The target is a DUF2795 domain-containing protein from an Armatimonadota bacterium.

Target sequence: MAAYVGTRTTAQLAAYLEDIIFPCSRKELLRCAEDNEAPDAILDAIEDLPERRYSNLADILTSLARLTGVAGHAR

Starting nanobody, numbered sequentially along the chain: QVQLQESGGGLVQAGGSLRLSCAASGSTSSNNNTGWYRQAPGKQRELLASISSDGDTYYADSVKDRFTISRDNAKNTVYLQINSLKPEDTAVYYCNSLIVDEGLNLLDYWGQGTQVTVSS

A model of the two together, with the target as the first chain:
């Protein structure tokens, strides 16, 4: 689940959030991804996000990366 | 590109406090997520706290009662207030900034670290 967030995954996630309107809630993100037929792994990642308003796509992607520990892979 | 510089570390007595600073310079972004990590000798680097561009915070359970993360956007600086310090908090503290550019590339930047040493 958490392993989906990376450089390749950011472009894929953006495609599943096509037509999203910002600012948005986690529920709105989830609905949009479901409507774009995102796989369960993407839907689960969105469900792990903090419950707050998201201002733009970059805000979502950095939040997912922090949550998944991508930045923590550095030695 | 972004440069991060930590400061505010040092030697402190148990029970004391320090405020660590992570100053960002260069081509900074308003859409960033800044995290504080620490690494003690022989241990893996651990995430302590993070703050989003909108000010939302996260804290690891081990520190949530003693540490506070905040940001001053005018100074491009993120702070970590570390209170009630214990010898077990002795480590190098690092800040990290996550940015997504217009091409949807995830970029991460690290400072060089600041030593915190807590004596009994």
């Amino acid at each position: 689940m958490a392993a989906y967030v990376g450089t390749r995954t950011t472009a894929q996630l953006a495609a599943y959030l096509e037509d999203i309107i910002f600012p948005c809630s986690r529920k709105e993100l989830l609905r949009c991804a479901e409507d774009n037929e995102a796989p369960d792994a993407i839907l689960d990642a969105i469900e792990d996000l903090p419950e707050r308003r998201y201002s733009n796509l970059a805000d979502i992607l950095t939040s997912l990366a922090r949550l998944t520990g991508v930045a923590g892979h550095a030695r | 590109q972004v440069q991060l510089q930590e400061s505010g570390g040092g030697l402190v007595q148990a029970g004391g406090s320090l405020r660590l600073s992570c100053a960002a310079s260069g081509s900074t972004s308003s859409n960033n997520n800044t995290g504080w990590y620490r690494q003690a000798p022989g241990k893996q680097r651990e995430l302590l706290a993070s703050i989003s561009s909108d000010g939302d915070t996260y804290y690891a359970d081990s520190v949530k009662d003693r540490f506070t993360i905040s940001r001053d956007n005018a100074k491009n600086t993120v702070y970590l207030q570390i209170n009630s310090l214990k010898p077990e908090d002795t480590a190098v503290y690092y800040c990290n900034s996550l940015i997504v550019d217009e091409g949807l590339n995830l970029l991460d930047y690290w400072g060089q670290g600041t030593q915190v040493t807590v004596s009994s």

All structures and binding outcomes here are computational predictions, and none has been measured.

The first variant changes binder serine 50 to threonine, in CDR2, and is predicted to be neutral. Both side chains rest against target Arg66, although binder Leu47 loses its contact with that arginine in the variant. An extra methyl group seems to fit without adding anything, and the starting design remains the baseline.

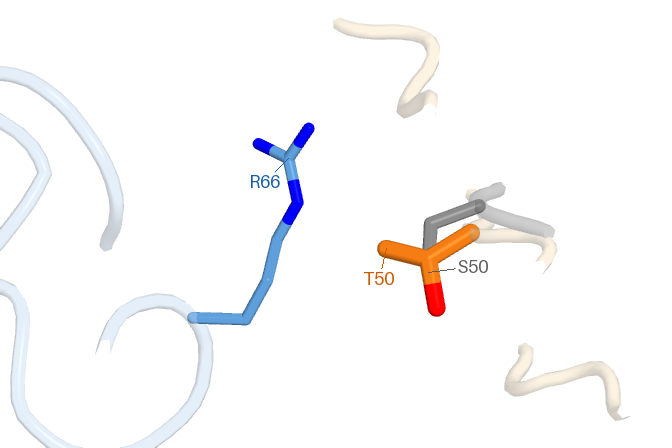
Serine 50 to threonine beside target Arg66, with the old side chain in gray, the new one in orange and the target in blue. Each close-up shows one of several predicted models, with close polar atoms joined by dashes; the text goes by what most predictions agree on, which may be fewer bonds.

Mutating asparagine 96 to tryptophan, in CDR3, gives a large predicted loss. Binder Asn96 hydrogen bonds to target Arg66, including through a backbone contact, whereas the variant cannot be placed reliably on the target. A bulky indole probably crowds the arginine and cannot replace the amide as an acceptor. Asn96 stays.

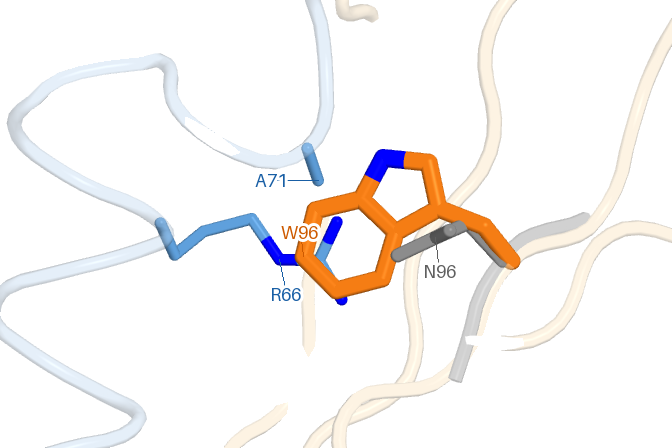
Asparagine 96 to tryptophan, overlaid on the baseline pose with target Arg66 and Ala71.

With glycine 35 to proline, serine 50 to histidine and leucine 98 to threonine together, predicted binding is greatly reduced. All three binder positions border target Arg66: Gly35 grazes it, Ser50 leans on it, and Leu98 covers it along with Thr62, Ala65 and Ala71. No dependable complex emerges, and the loss cannot be assigned to one mutation. The set is dropped.

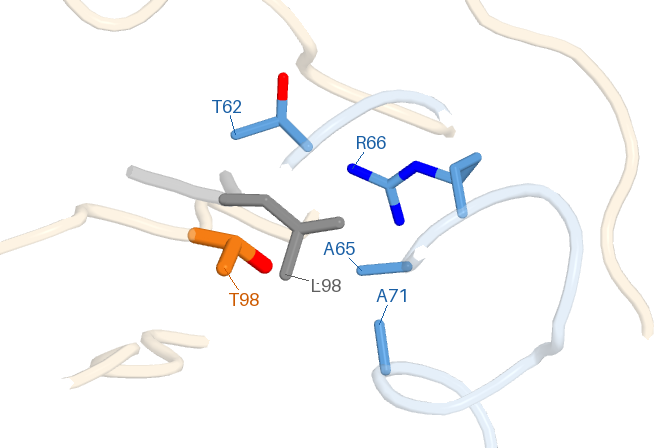
Leucine 98 to threonine, overlaid on the baseline pose with target Thr62, Ala65, Arg66 and Ala71.

Leucine 98 to asparagine, on its own, is predicted to be strongly deleterious. The binder's leucine lies across target Thr62, Ala65, Arg66 and Ala71, where methyl groups and the arginine's hydrocarbon stem offer a nonpolar surface. Asparagine is similar in size but polar, and leaves the binding mode uncertain. This suggests a need for hydrophobic contact, so Leu98 is retained.

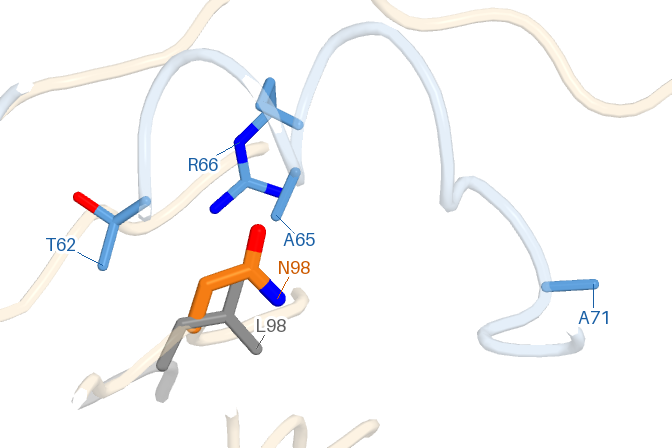
Leucine 98 to asparagine among target Thr62, Ala65, Arg66 and Ala71.

The next variant combines serine 50 to tyrosine, asparagine 96 to leucine and leucine 98 to lysine, and the predicted effect is strongly negative. All three original residues contact target Arg66, and without them the nanobody finds no convincing placement. Added bulk, a missing amide and a positive charge near the arginine could each contribute. The baseline stands.

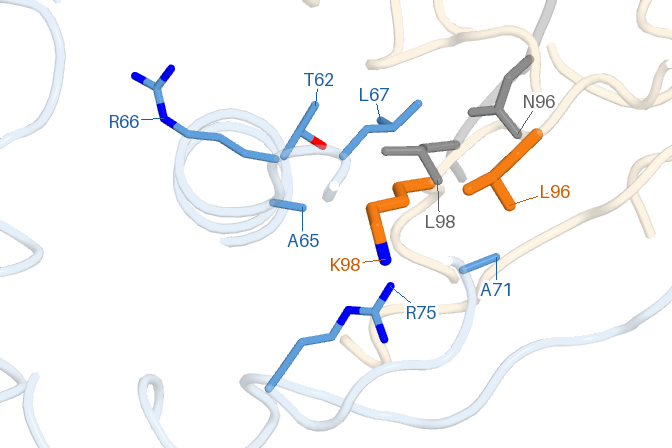
Leucine 98 to lysine and asparagine 96 to leucine, with target Thr62, Ala65, Arg66, Leu67, Ala71 and Arg75.

Changing asparagine 32 to aspartate, in CDR1, yields a predicted gain. Neither residue makes a lasting contact with the target. The nanobody shifts its position, and binder Leu98 loses contact with target Ala71. The new charge might act on loop shape or through longer-range electrostatics, but the contacts do not explain the gain. This variant becomes the baseline.

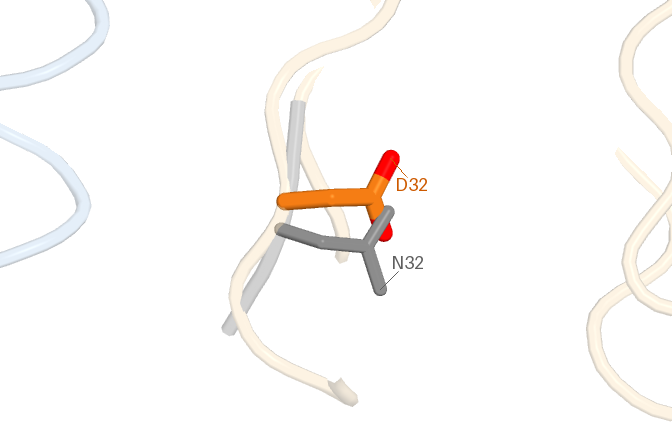
Asparagine 32 to aspartate, with no target residue near enough to draw.

Glycine 35 to tryptophan, also in CDR1, sharply reduces predicted binding. Binder Gly35 only brushes target Arg66, and the tryptophan variant has no reliable docked arrangement. Glycine may matter for the room it leaves the arginine, which would also fit the earlier variant containing proline here. Gly35 is kept.

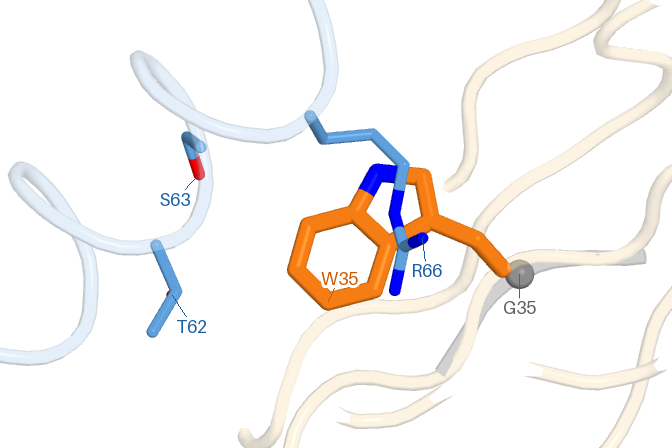
Glycine 35 to tryptophan, overlaid on the baseline pose with target Thr62, Ser63 and Arg66.

After mutation of asparagine 31 to threonine, predicted binding is essentially unchanged. This CDR1 position gives up a hydrogen bond to target Asn56 for a faint contact with target Ala58, while binder Asn105 comes to rest against target Thr7. The hydrogen bond appears dispensable, and the baseline stays as it is.

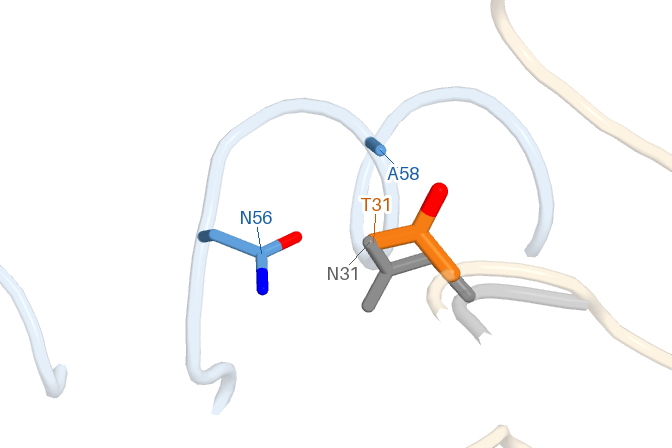
Asparagine 31 to threonine near target Asn56 and Ala58.

Asparagine 33 to arginine, valine 100 to proline and tyrosine 109 to leucine together bring a large predicted loss. In the baseline, binder Asn33 hydrogen bonds to target Arg66, Val100 sits against target Ala58 and Leu61, and Tyr109 has no consistent target contact. The variant's placement is unresolved. Arginine could repel Arg66 and proline could distort CDR3, but their effects are not separated. None is carried forward.

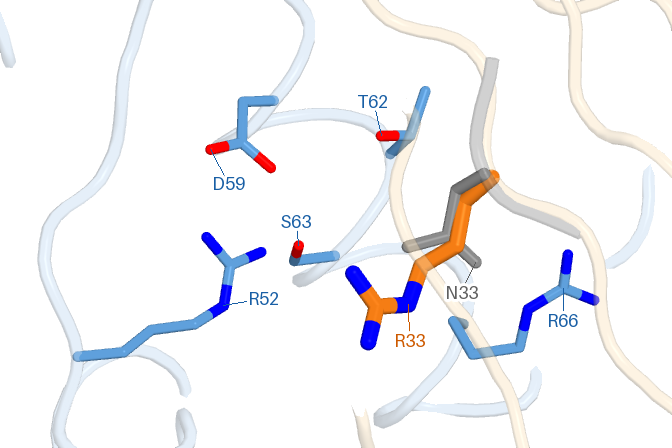
Asparagine 33 to arginine, overlaid on the baseline pose with target Arg52, Asp59, Thr62, Ser63 and Arg66.

Asparagine 31 to isoleucine in CDR1, with glycine 55 to serine and threonine 57 to alanine in CDR2, is predicted to be beneficial. Position 31 loses its hydrogen bond to target Asn56, and none of the new side chains steadily touches the target. Instead the pose moves. Binder Asp32 now meets target Ala58, and framework Trp110 meets target Gly72. Binder Leu98 and Leu106 both leave target Ala65, and binder Asp56 approaches the like-charged target Asp59.

The benefit may come from this reseating, though no single mutation can be credited. All three join Asp32 in the new baseline.

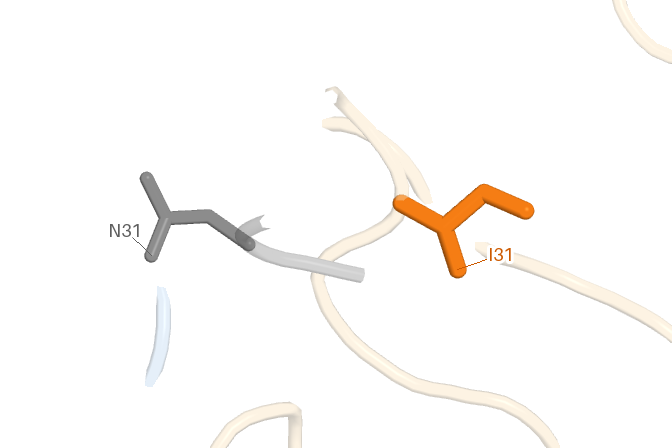
Asparagine 31 to isoleucine, with the previous binder overlaid on the new pose and no target residue near enough to draw.

For aspartate 56 to tyrosine, asparagine 96 to tyrosine and aspartate 108 to glutamine, the combined predicted effect is strongly negative. Each removes a side chain that partners a target arginine: binder Asp56 forms a salt bridge with Arg52, Asn96 hydrogen bonds to Arg66, and Asp108 forms a salt bridge with Arg75. The variant yields no trustworthy complex. Tryptophan alone at 96 gave a similar result, so this loss need not reflect the salt bridges. The baseline is retained.

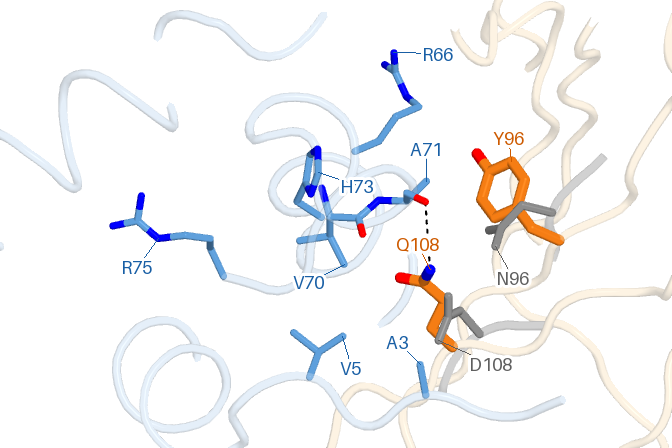
Aspartate 108 to glutamine and asparagine 96 to tyrosine, with target Ala3, Val5, Arg66, Val70, Ala71, His73 and Arg75.

Serine 52 to lysine, in CDR2, is predicted to be highly deleterious. The binder's serine lightly touches target Arg52 and Asp59. Lysine forms a salt bridge with Asp59 but also brings positive charge close to Arg52, and the pose shifts. Binder Leu104 gains a backbone hydrogen bond to target Thr10, while binder Asp32 leaves target Ala58, Asp54 loses its hydrogen bond to target Ser55, and Asp56 no longer lies against target Arg52. The new salt bridge apparently cannot compensate for these disturbances, and Ser52 stays.

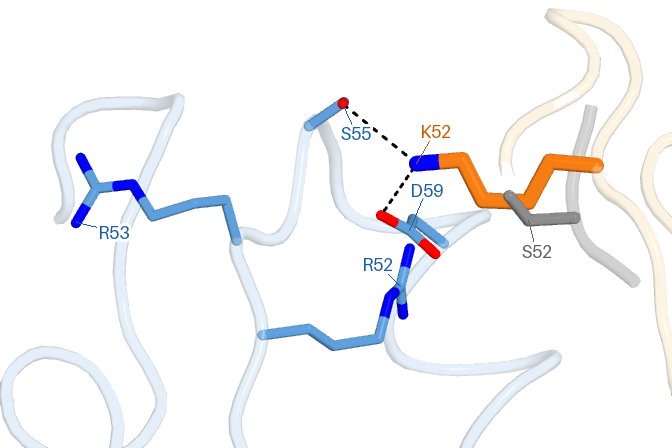
Serine 52 to lysine beside target Arg52, Arg53, Ser55 and Asp59.

Predicted binding falls steeply with asparagine 33 to threonine, aspartate 54 to serine and serine 97 to aspartate. Binder Asn33 lies against target Thr62 and hydrogen bonds to target Arg66, Asp54 hydrogen bonds to target Ser55, and Ser97 skims Arg66. The variant has no well-defined position on the target. Threonine may be too short to replace Asn33, but the other mutations could also be responsible. The set is discarded.

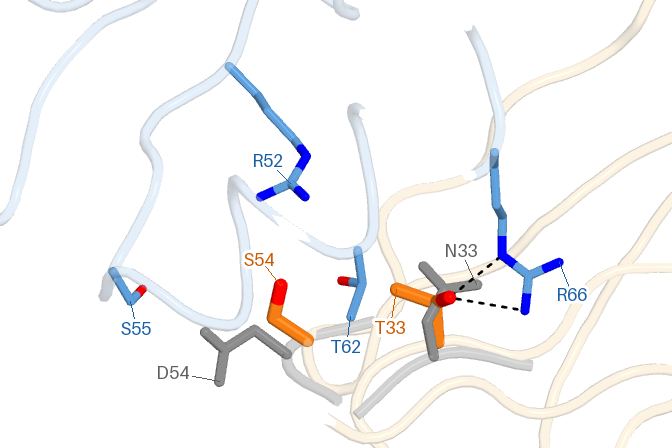
Asparagine 33 to threonine and aspartate 54 to serine, with target Arg52, Ser55, Thr62 and Arg66.

Aspartate 54 to asparagine has a neutral predicted effect. The amide preserves this CDR2 residue's hydrogen bond to target Ser55 and removes a negative charge near target Asp59, while binder Trp110 loses contact with target Arg75. Charge seems unnecessary at this position, but removing it brings no net benefit, so the baseline keeps Asp54.

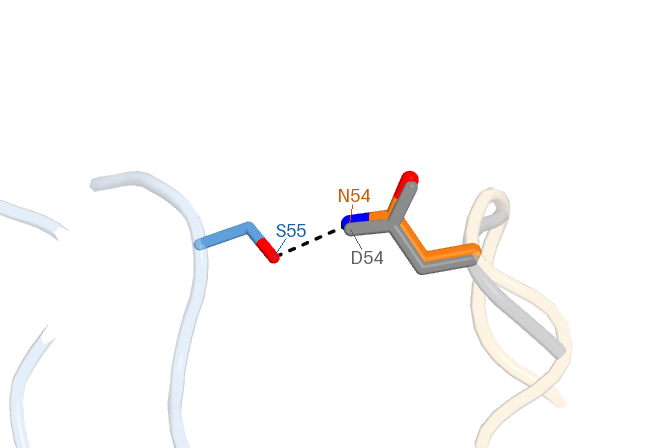
Aspartate 54 to asparagine next to target Ser55.

Mutating serine 50 to lysine produces a large predicted loss. The binder's serine fits against target Arg66, whereas the lysine variant cannot be docked with confidence. A long, positive side chain probably both crowds and repels the arginine. A preference for small residues would also fit the tolerated threonine and the losses in variants containing histidine or tyrosine here. Ser50 remains.

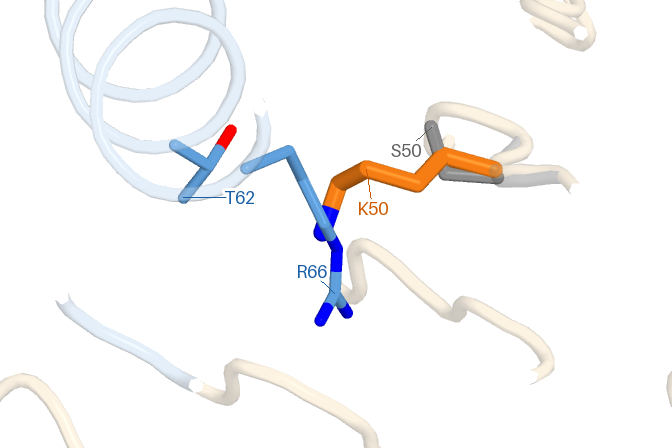
Serine 50 to lysine, overlaid on the baseline pose with target Thr62 and Arg66.

With serine 52 to alanine, predicted binding is greatly reduced. Alanine makes the same light contacts with target Arg52 and Asp59, and the only contact lost is between binder Tyr58 and target Leu67. That hardly explains so large an effect. Since lysine is also deleterious, serine's small size and hydroxyl may both matter, perhaps for supporting CDR2. The mutation is not kept.

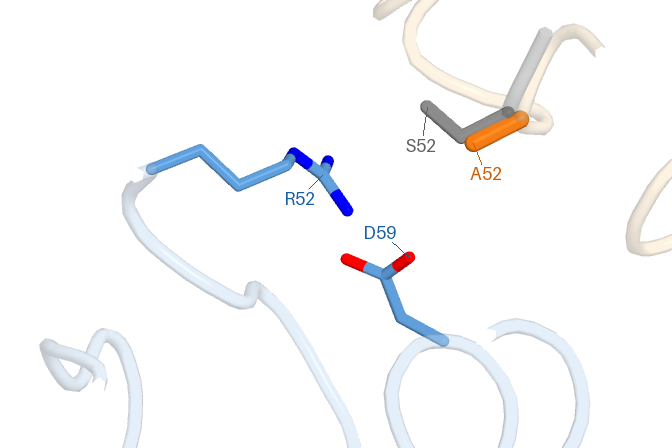
Serine 52 to alanine near target Arg52 and Asp59.

The best design overall carries asparagine 31 to isoleucine, asparagine 32 to aspartate, glycine 55 to serine and threonine 57 to alanine. It shows a large predicted gain over the start, with moderate confidence in the modelled interface.

Final sequence: QVQLQESGGGLVQAGGSLRLSCAASGSTSSIDNTGWYRQAPGKQRELLASISSDSDAYYADSVKDRFTISRDNAKNTVYLQINSLKPEDTAVYYCNSLIVDEGLNLLDYWGQGTQVTVSS

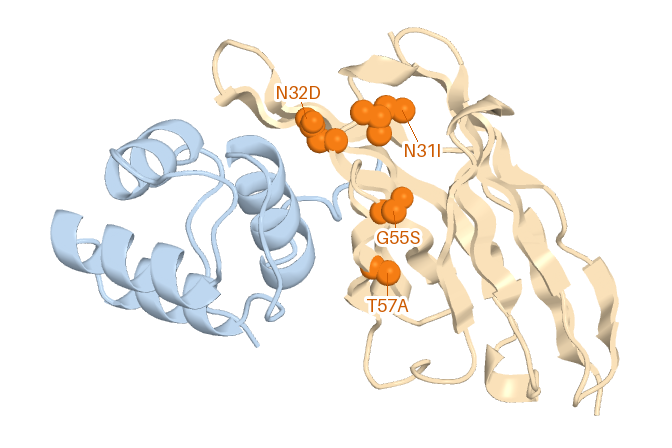
The final complex, with the target in pale blue, the binder in pale orange and the side chains that differ from the start as orange spheres.

The predictions favor a binder built around the target's helical Arg66. Binder Asn33, Tyr37 and Asn96 hydrogen bond to it, Leu47 and a small residue at 50 flank it, and Gly35 appears to leave it room. Nonpolar side chains suit the neighboring surface, with binder Leu98 against target Thr62, Arg66 and Ala71, Val100 against Ala58 and Leu61, and Tyr58 against Leu67.

At the target's loops, binder Asp56 and Asp108 pair with Arg52 and Arg75, and Trp110 rests against Gly72 and Arg75, though these contacts are not tested individually. Binder position 54 accepts aspartate or asparagine as a partner for target Ser55, while position 52 favors serine over lysine or alanine.

The predicted gains come from CDR1 and CDR2 positions with little direct contact, where mutations accompany a shift in pose. The predictions favor exploring such peripheral sites while avoiding bulk at binder positions 35 and 96, lysine at 50 or 52 beside the target's arginines, and a polar replacement for Leu98.